# Antibody Fv substitutions against a putative Chloroflexota gamma-glutamylcyclotransferase

Target, a putative gamma-glutamylcyclotransferase from Chloroflexota (possibly one domain of it): MMEKLFAYGTLCDPATQERLLGRTLGAGCPDTLRGYRLSRLRGIHTDYTIVQPQAGSTVSGTRYEVTDEELALLDAYEGEAYQRVSVTLISKTRAWLYCENPRSRFSHHIEPLESN

Starting Fv, heavy and light variable domains: VH: QVQLVQSGAEVKKPGASVKVSCKASGYTSKNNMISWVRQAPGQGIEWMGWILLNSGISNYAQKVQGRVTMTTDRSTSTAYMDLRSLRSDDTAVYYCARFRIRRLSDDSFYYILDVWGQGTTVTVSS VL: DVVMTQSPLSLPVTLGQPASISCRSSQSLVDGNGNNFLNWFQQRPGQSPRRLIYKASNRDSGVPDRFSGSGSGTDFTLKISRVEAEDVGFYYCMQSMFIPLTFGGGTKVEIK

The site comprised the target's helical residues around R19, L20, L73 and Y77, strand residues R40 and D47 to T49, and neighboring loops. Heavy CDR-H3 initially ran across T10, Y48, Y77 and R19, CDR-H2 lay against D68 to L73, and the light chain met R19. Residues labelled heavy or light belong to the antibody, numbered sequentially along each chain; the others belong to the target.

All structures and effects here are predictions, with no experimental measurements behind them. Each mutant was compared with the parent sequence, the best design up to that point.

## 1. Heavy L52M/F109M

Heavy L52M/F109M was predicted to impair binding severely. In the parent, heavy F109 rested against R19, L20 and Y77 and hydrogen-bonded to R19 through its backbone, while heavy L52 only grazed A72. The mutant could not be placed reliably on the target. Trading a well-seated ring for a flexible side chain was the likelier cause, though neither substitution was tried alone.

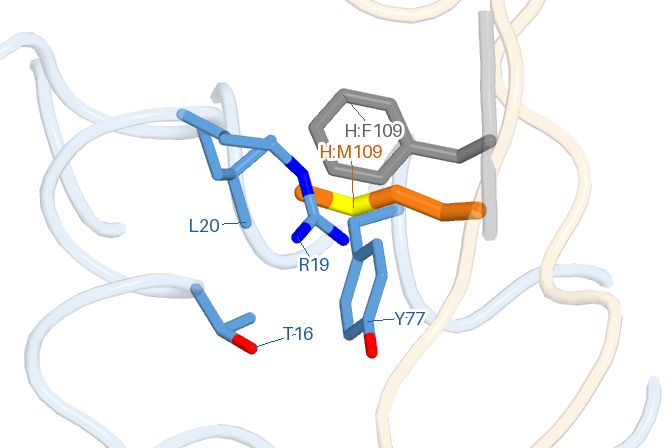
Heavy F109M near T16, R19, L20 and Y77, with the old side chain gray, the new one orange and target residues blue. Dashes in these pictures mark polar contacts in a single prediction; a bond that most other predictions lack is treated as absent in the text.

## 2. Light M97F/F98Y

Predicted affinity rose with light M97F/F98Y. Both CDR-L3 positions still touched R19, and light 97 kept its backbone hydrogen bond to it. Heavy N31 gained a hydrogen bond to the D75 backbone, while heavy L104 lost one to Y48. Aromatic rings often stack well against arginine, but the contacts did not establish that explanation. Both substitutions entered the parent sequence.

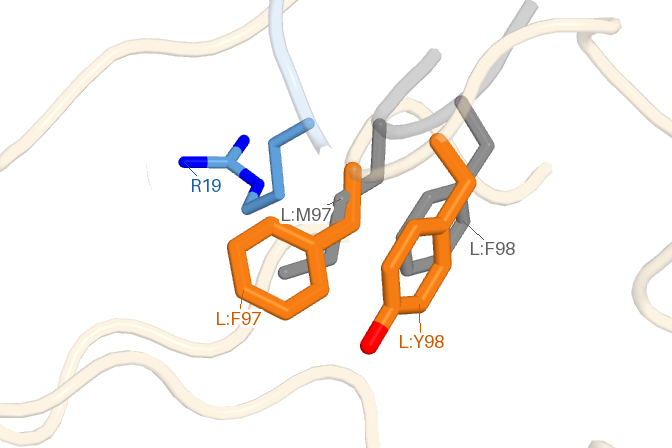
Light M97F/F98Y beside target R19.

## 3. Heavy N31K/F109H

Heavy N31K/F109H was predicted to be strongly deleterious. Heavy N31 had contacted A76 and the D75 backbone, but the mutant gave no dependable complex to compare. Histidine is smaller and more polar than phenylalanine and may have suited L20 and Y77 poorly; the lysine could also have contributed.

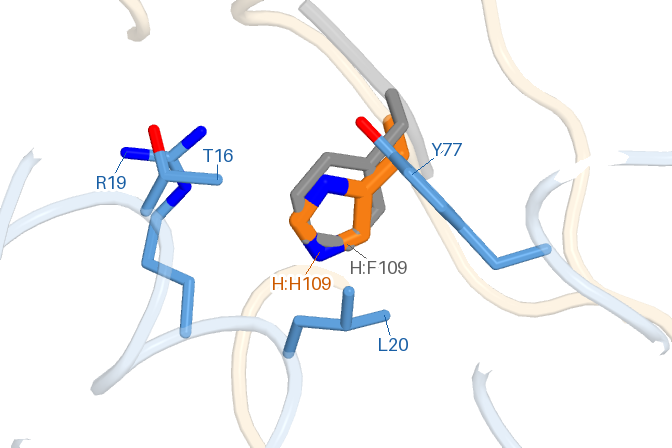
Heavy F109H with target T16, R19, L20 and Y77.

## 4. Heavy D107Y/Y110H

Heavy D107Y/Y110H was predicted to improve binding. Heavy D107 had scarcely reached T10, whereas the tyrosine lay against both T10 and D13. It plausibly added buried surface and removed a negative charge near an acidic target residue. Heavy 110 stayed at the fringe of R19. The pair was carried forward.

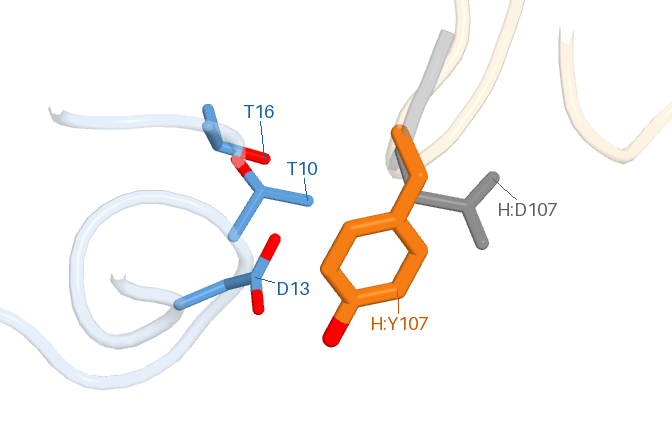
Heavy D107Y with target T10, D13 and T16.

## 5. Heavy L104D and light Y98F

With heavy L104D and light Y98F, predicted affinity fell. Heavy L104 had skimmed H45 through Y48, and the aspartate brushed only T46 and Y48. Light 98 touched R19 faintly either way. Heavy S105 gained contact with T46, but heavy D106 lost its salt bridge to R40 and heavy N31 left A76. An added acid near D47 may have unsettled CDR-H3.

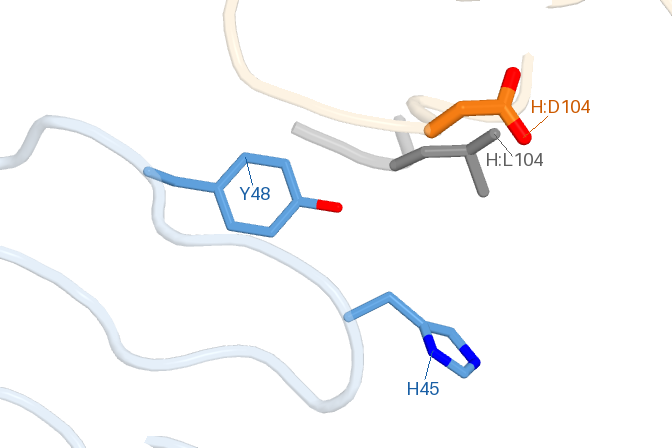
Heavy L104D near target H45 and Y48.

## 6. Heavy M33F/F109Y

A large drop in predicted affinity followed heavy M33F/F109Y. Heavy F33 reached A72 and A76, where methionine had made little contact. Heavy Y109 retained the phenylalanine's partners and added hydrogen bonds to the T16 and L20 backbones. CDR-H2 contacts shifted, with heavy W50 gaining A72 as heavy L52 and I57 lost it. The contacts did not explain the drop, although crowding from either larger side chain was possible.

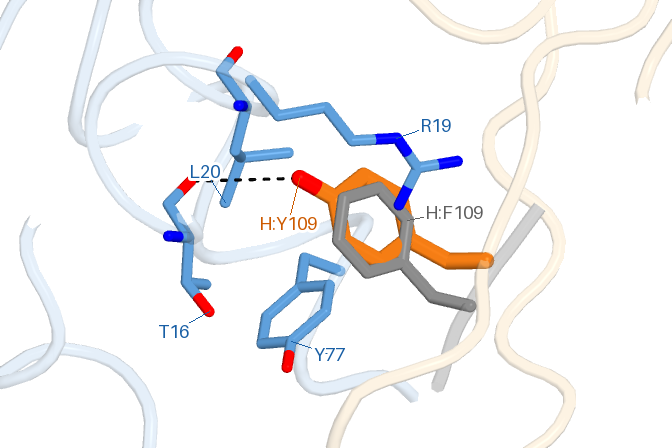
Heavy F109Y among target T16, R19, L20 and Y77.

## 7. Heavy N31L/F109S

Heavy N31L/F109S was predicted to impair binding greatly. Heavy S109 touched only Y77, giving up L20 and both the side-chain contact and backbone bond with R19. Heavy L31 lost D75 and hardly met A76. The heavy D106 salt bridge and a heavy Y111 hydrogen bond to the R19 backbone also disappeared. Serine was probably too small to fill the space left by the ring.

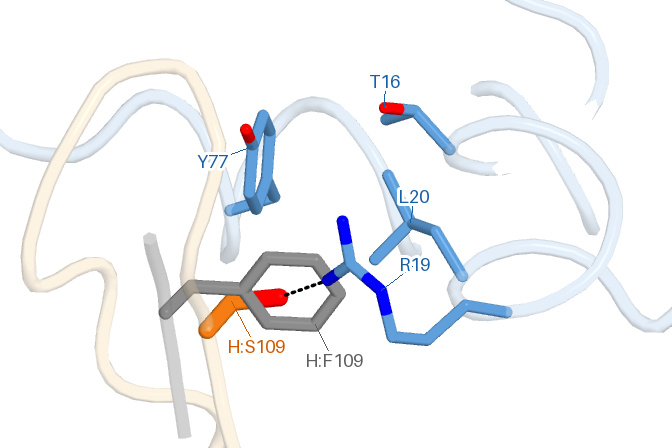
Heavy F109S and target residues T16, R19, L20 and Y77.

## 8. Heavy F109W and light F97D

Combining heavy F109W with light F97D was predicted to be highly deleterious. The tryptophan kept the old contacts and extended to T16, while the aspartate replaced ring contact with a salt bridge to R19. Heavy D106 lost R40, however, and heavy Y111 lost its bond to R19. The bulkier ring may have displaced CDR-H3, or the new charge pair may not have repaid the cost of shedding water.

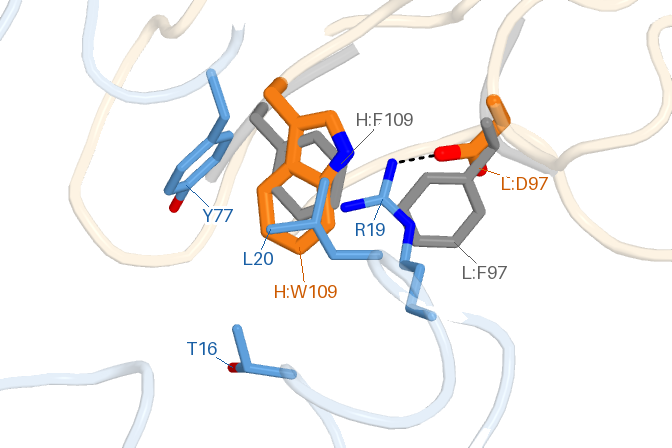
Heavy F109W and light F97D with target T16, R19, L20 and Y77.

## 9. Heavy S105T/F109M

Predicted affinity fell sharply for heavy S105T/F109M, and its placement on the target was uncertain. Heavy S105 had been only marginally in contact with D47 and Y48. Methionine at heavy 109 had now accompanied the same result with different partners, which strengthened the suspicion that it was responsible.

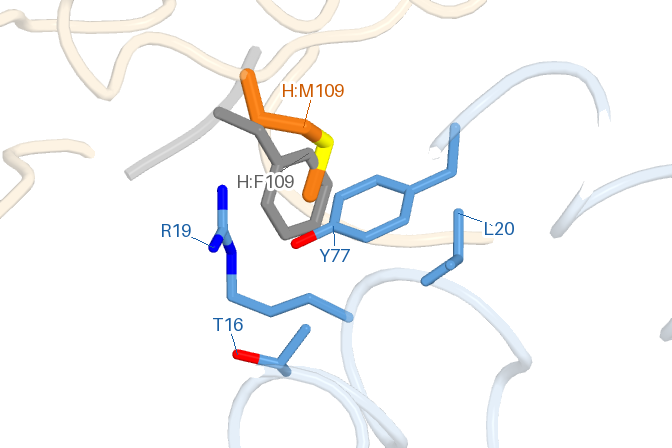
Heavy F109M alongside target T16, R19, L20 and Y77.

## 10. Heavy D106E/Y111F

Heavy D106E/Y111F was predicted to be beneficial. The glutamate preserved contact with T10 and Y48 and hydrogen bonds to the T49 side chain and backbone, though this model lacked the aspartate's R40 salt bridge and D47 backbone bond. Heavy 111 exchanged its hydrogen bond to R19 for nonpolar contact with L20. Heavy W50 and I101 also gained contacts around A72 and A76, so better hydrophobic burial may have outweighed the polar losses. This mutant became the parent sequence.

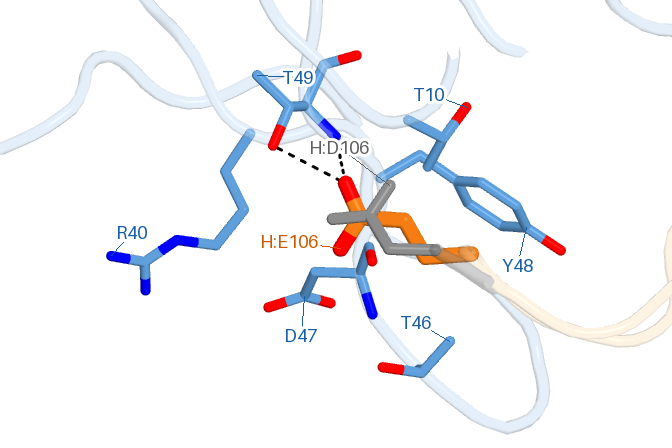
Heavy D106E with target T10, R40, T46, D47, Y48 and T49.

## 11. Heavy L52N and light P100N

Heavy L52N together with light P100N was predicted to improve binding. Neither asparagine made a persistent target contact, and of the old residues only heavy L52 had grazed A72. Instead, light I99 gained a backbone-to-backbone hydrogen bond with R19 and settled against L20 and L73. Removing the adjacent proline may have freed CDR-L3 to approach. Both substitutions were kept.

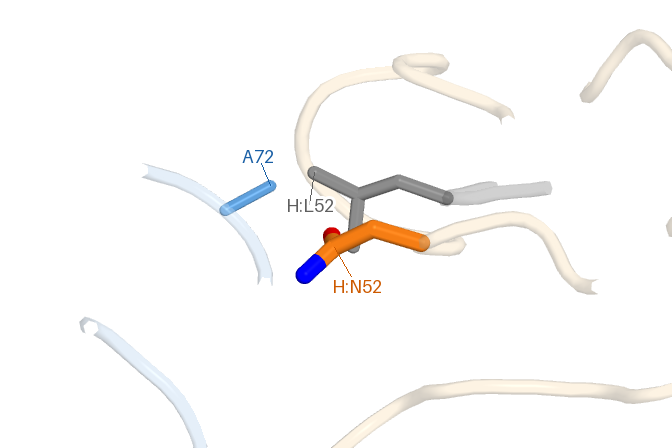
Heavy L52N near target A72.

## 12. Heavy F109L and light F37R

For heavy F109L with light F37R, predicted affinity fell steeply. The leucine retained the phenylalanine's partners, and light 37 remained peripheral to R19. Heavy R103 and L104 gained backbone bonds to Y48, but heavy E106 lost its R40 salt bridge, which had formed in this parent, and a hydrogen bond to T49. Heavy Y107 left T10. A changed fit at heavy 109 or repulsion between light R37 and target R19 could have shifted the loop.

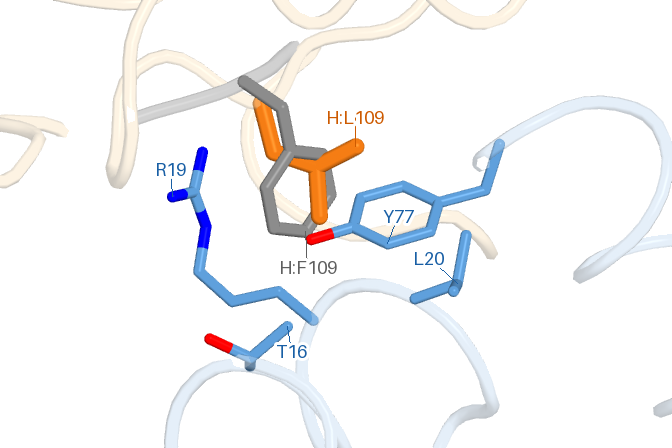
Heavy F109L against target T16, R19, L20 and Y77.

## 13. Heavy F109P and light F97W

Heavy F109P with light F97W was predicted to be deleterious. Both positions kept their partners and backbone bonds to R19. Heavy R103 switched its hydrogen bond from Y77 to Y82, and heavy E106 lost R40. The loss was milder than for the other heavy 109 mutants. Proline's compact ring or the larger light-chain aromatic may have partly compensated, but the contacts could not distinguish these possibilities.

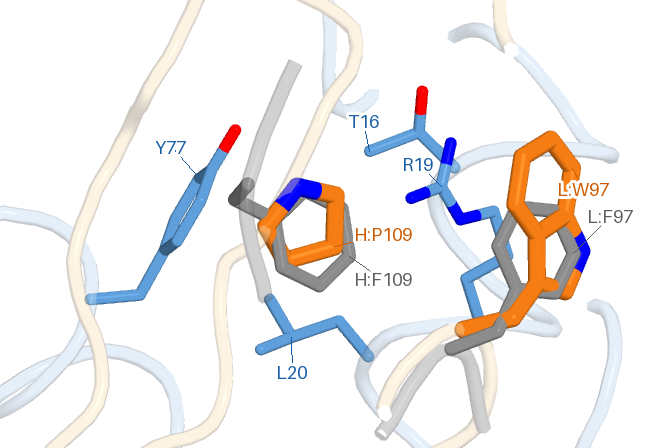
Heavy F109P and light F97W with target T16, R19, L20 and Y77.

## 14. Heavy R103K/H110D

Heavy R103K/H110D was predicted to be neutral. The lysine kept the E78 salt bridge and contact with Y48 and Y77, losing the hydrogen bond to Y77. Heavy 110 gave up its faint contact with R19, while heavy M33 and I101 reached L73 and heavy F111 reached R19. A long, positively charged side chain appeared sufficient at heavy 103. The parent sequence was unchanged.

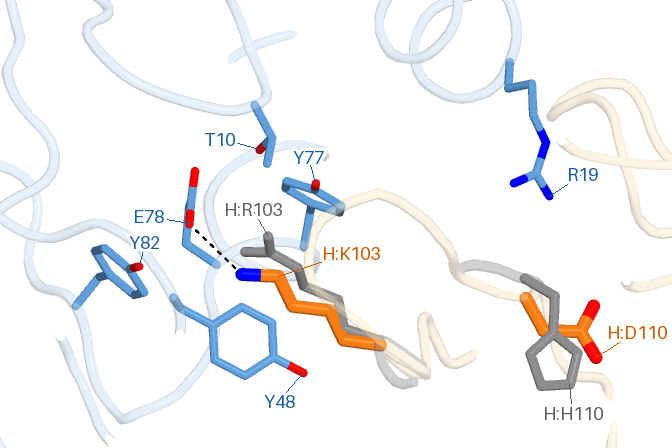
Heavy R103K/H110D with target T10, R19, Y48, Y77, E78 and Y82.

## 15. Heavy W50F/F109N

Heavy W50F/F109N was predicted to impair binding substantially. Heavy W50 had spanned E69, A72 and L73, but phenylalanine reached only L73. Heavy N109, like the earlier serine, kept only Y77. Light F97 also lost its backbone bond to R19, and heavy E106 lost R40 despite new contacts with T10 and T49. Shrinking both aromatics probably left the helices poorly covered.

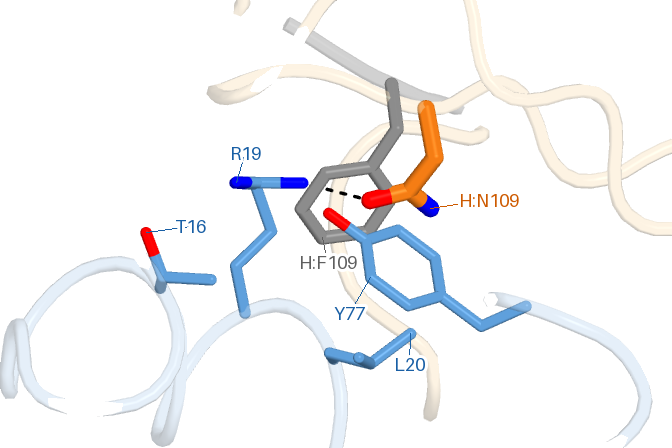
Heavy F109N beside target T16, R19, L20 and Y77.

## Final design and the target's preferences

The best design was mutant 11, which carried heavy L52N/D106E/D107Y/Y110H/Y111F and light M97F/F98Y/P100N. Its predicted affinity was far above that of the starting Fv, and its interface was modelled with confidence.

Final sequence: VH: QVQLVQSGAEVKKPGASVKVSCKASGYTSKNNMISWVRQAPGQGIEWMGWINLNSGISNYAQKVQGRVTMTTDRSTSTAYMDLRSLRSDDTAVYYCARFRIRRLSEYSFHFILDVWGQGTTVTVSS VL: DVVMTQSPLSLPVTLGQPASISCRSSQSLVDGNGNNFLNWFQQRPGQSPRRLIYKASNRDSGVPDRFSGSGSGTDFTLKISRVEAEDVGFYYCMQSFYINLTFGGGTKVEIK

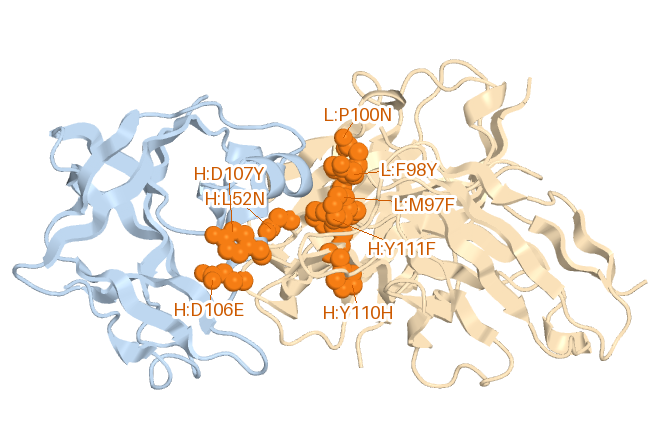
The whole final complex, with the target pale blue, the binder pale orange and side chains that differ from the start as orange spheres.

The predictions favored phenylalanine at heavy 109, against R19, L20 and Y77. Every mutant replacing it fared worse, whether the replacement was smaller, larger or more polar, although each also carried a second substitution. Around it they favored aromatics at light 97 and 98 beside R19, phenylalanine at heavy 111 on L20, and light I99 reaching L20 and L73, probably helped by removing light P100. Heavy W50, I57 and I101 supplied hydrophobic cover from E69 to Y77.

Elsewhere in CDR-H3, the models favored an acid at heavy 106 for T49 and R40, tyrosine at heavy 107 over T10 and D13, and arginine or lysine at heavy 103 for E78. Heavy 110 appeared tolerant.

Beyond replacing heavy F109, the predictions argued more tentatively against acids at heavy 104 or light 97, arginine at light 37 and a smaller ring at heavy 50. Extra hydrogen bonds or salt bridges did not ensure higher predicted affinity when the fit around R19, L20 and Y77 was altered.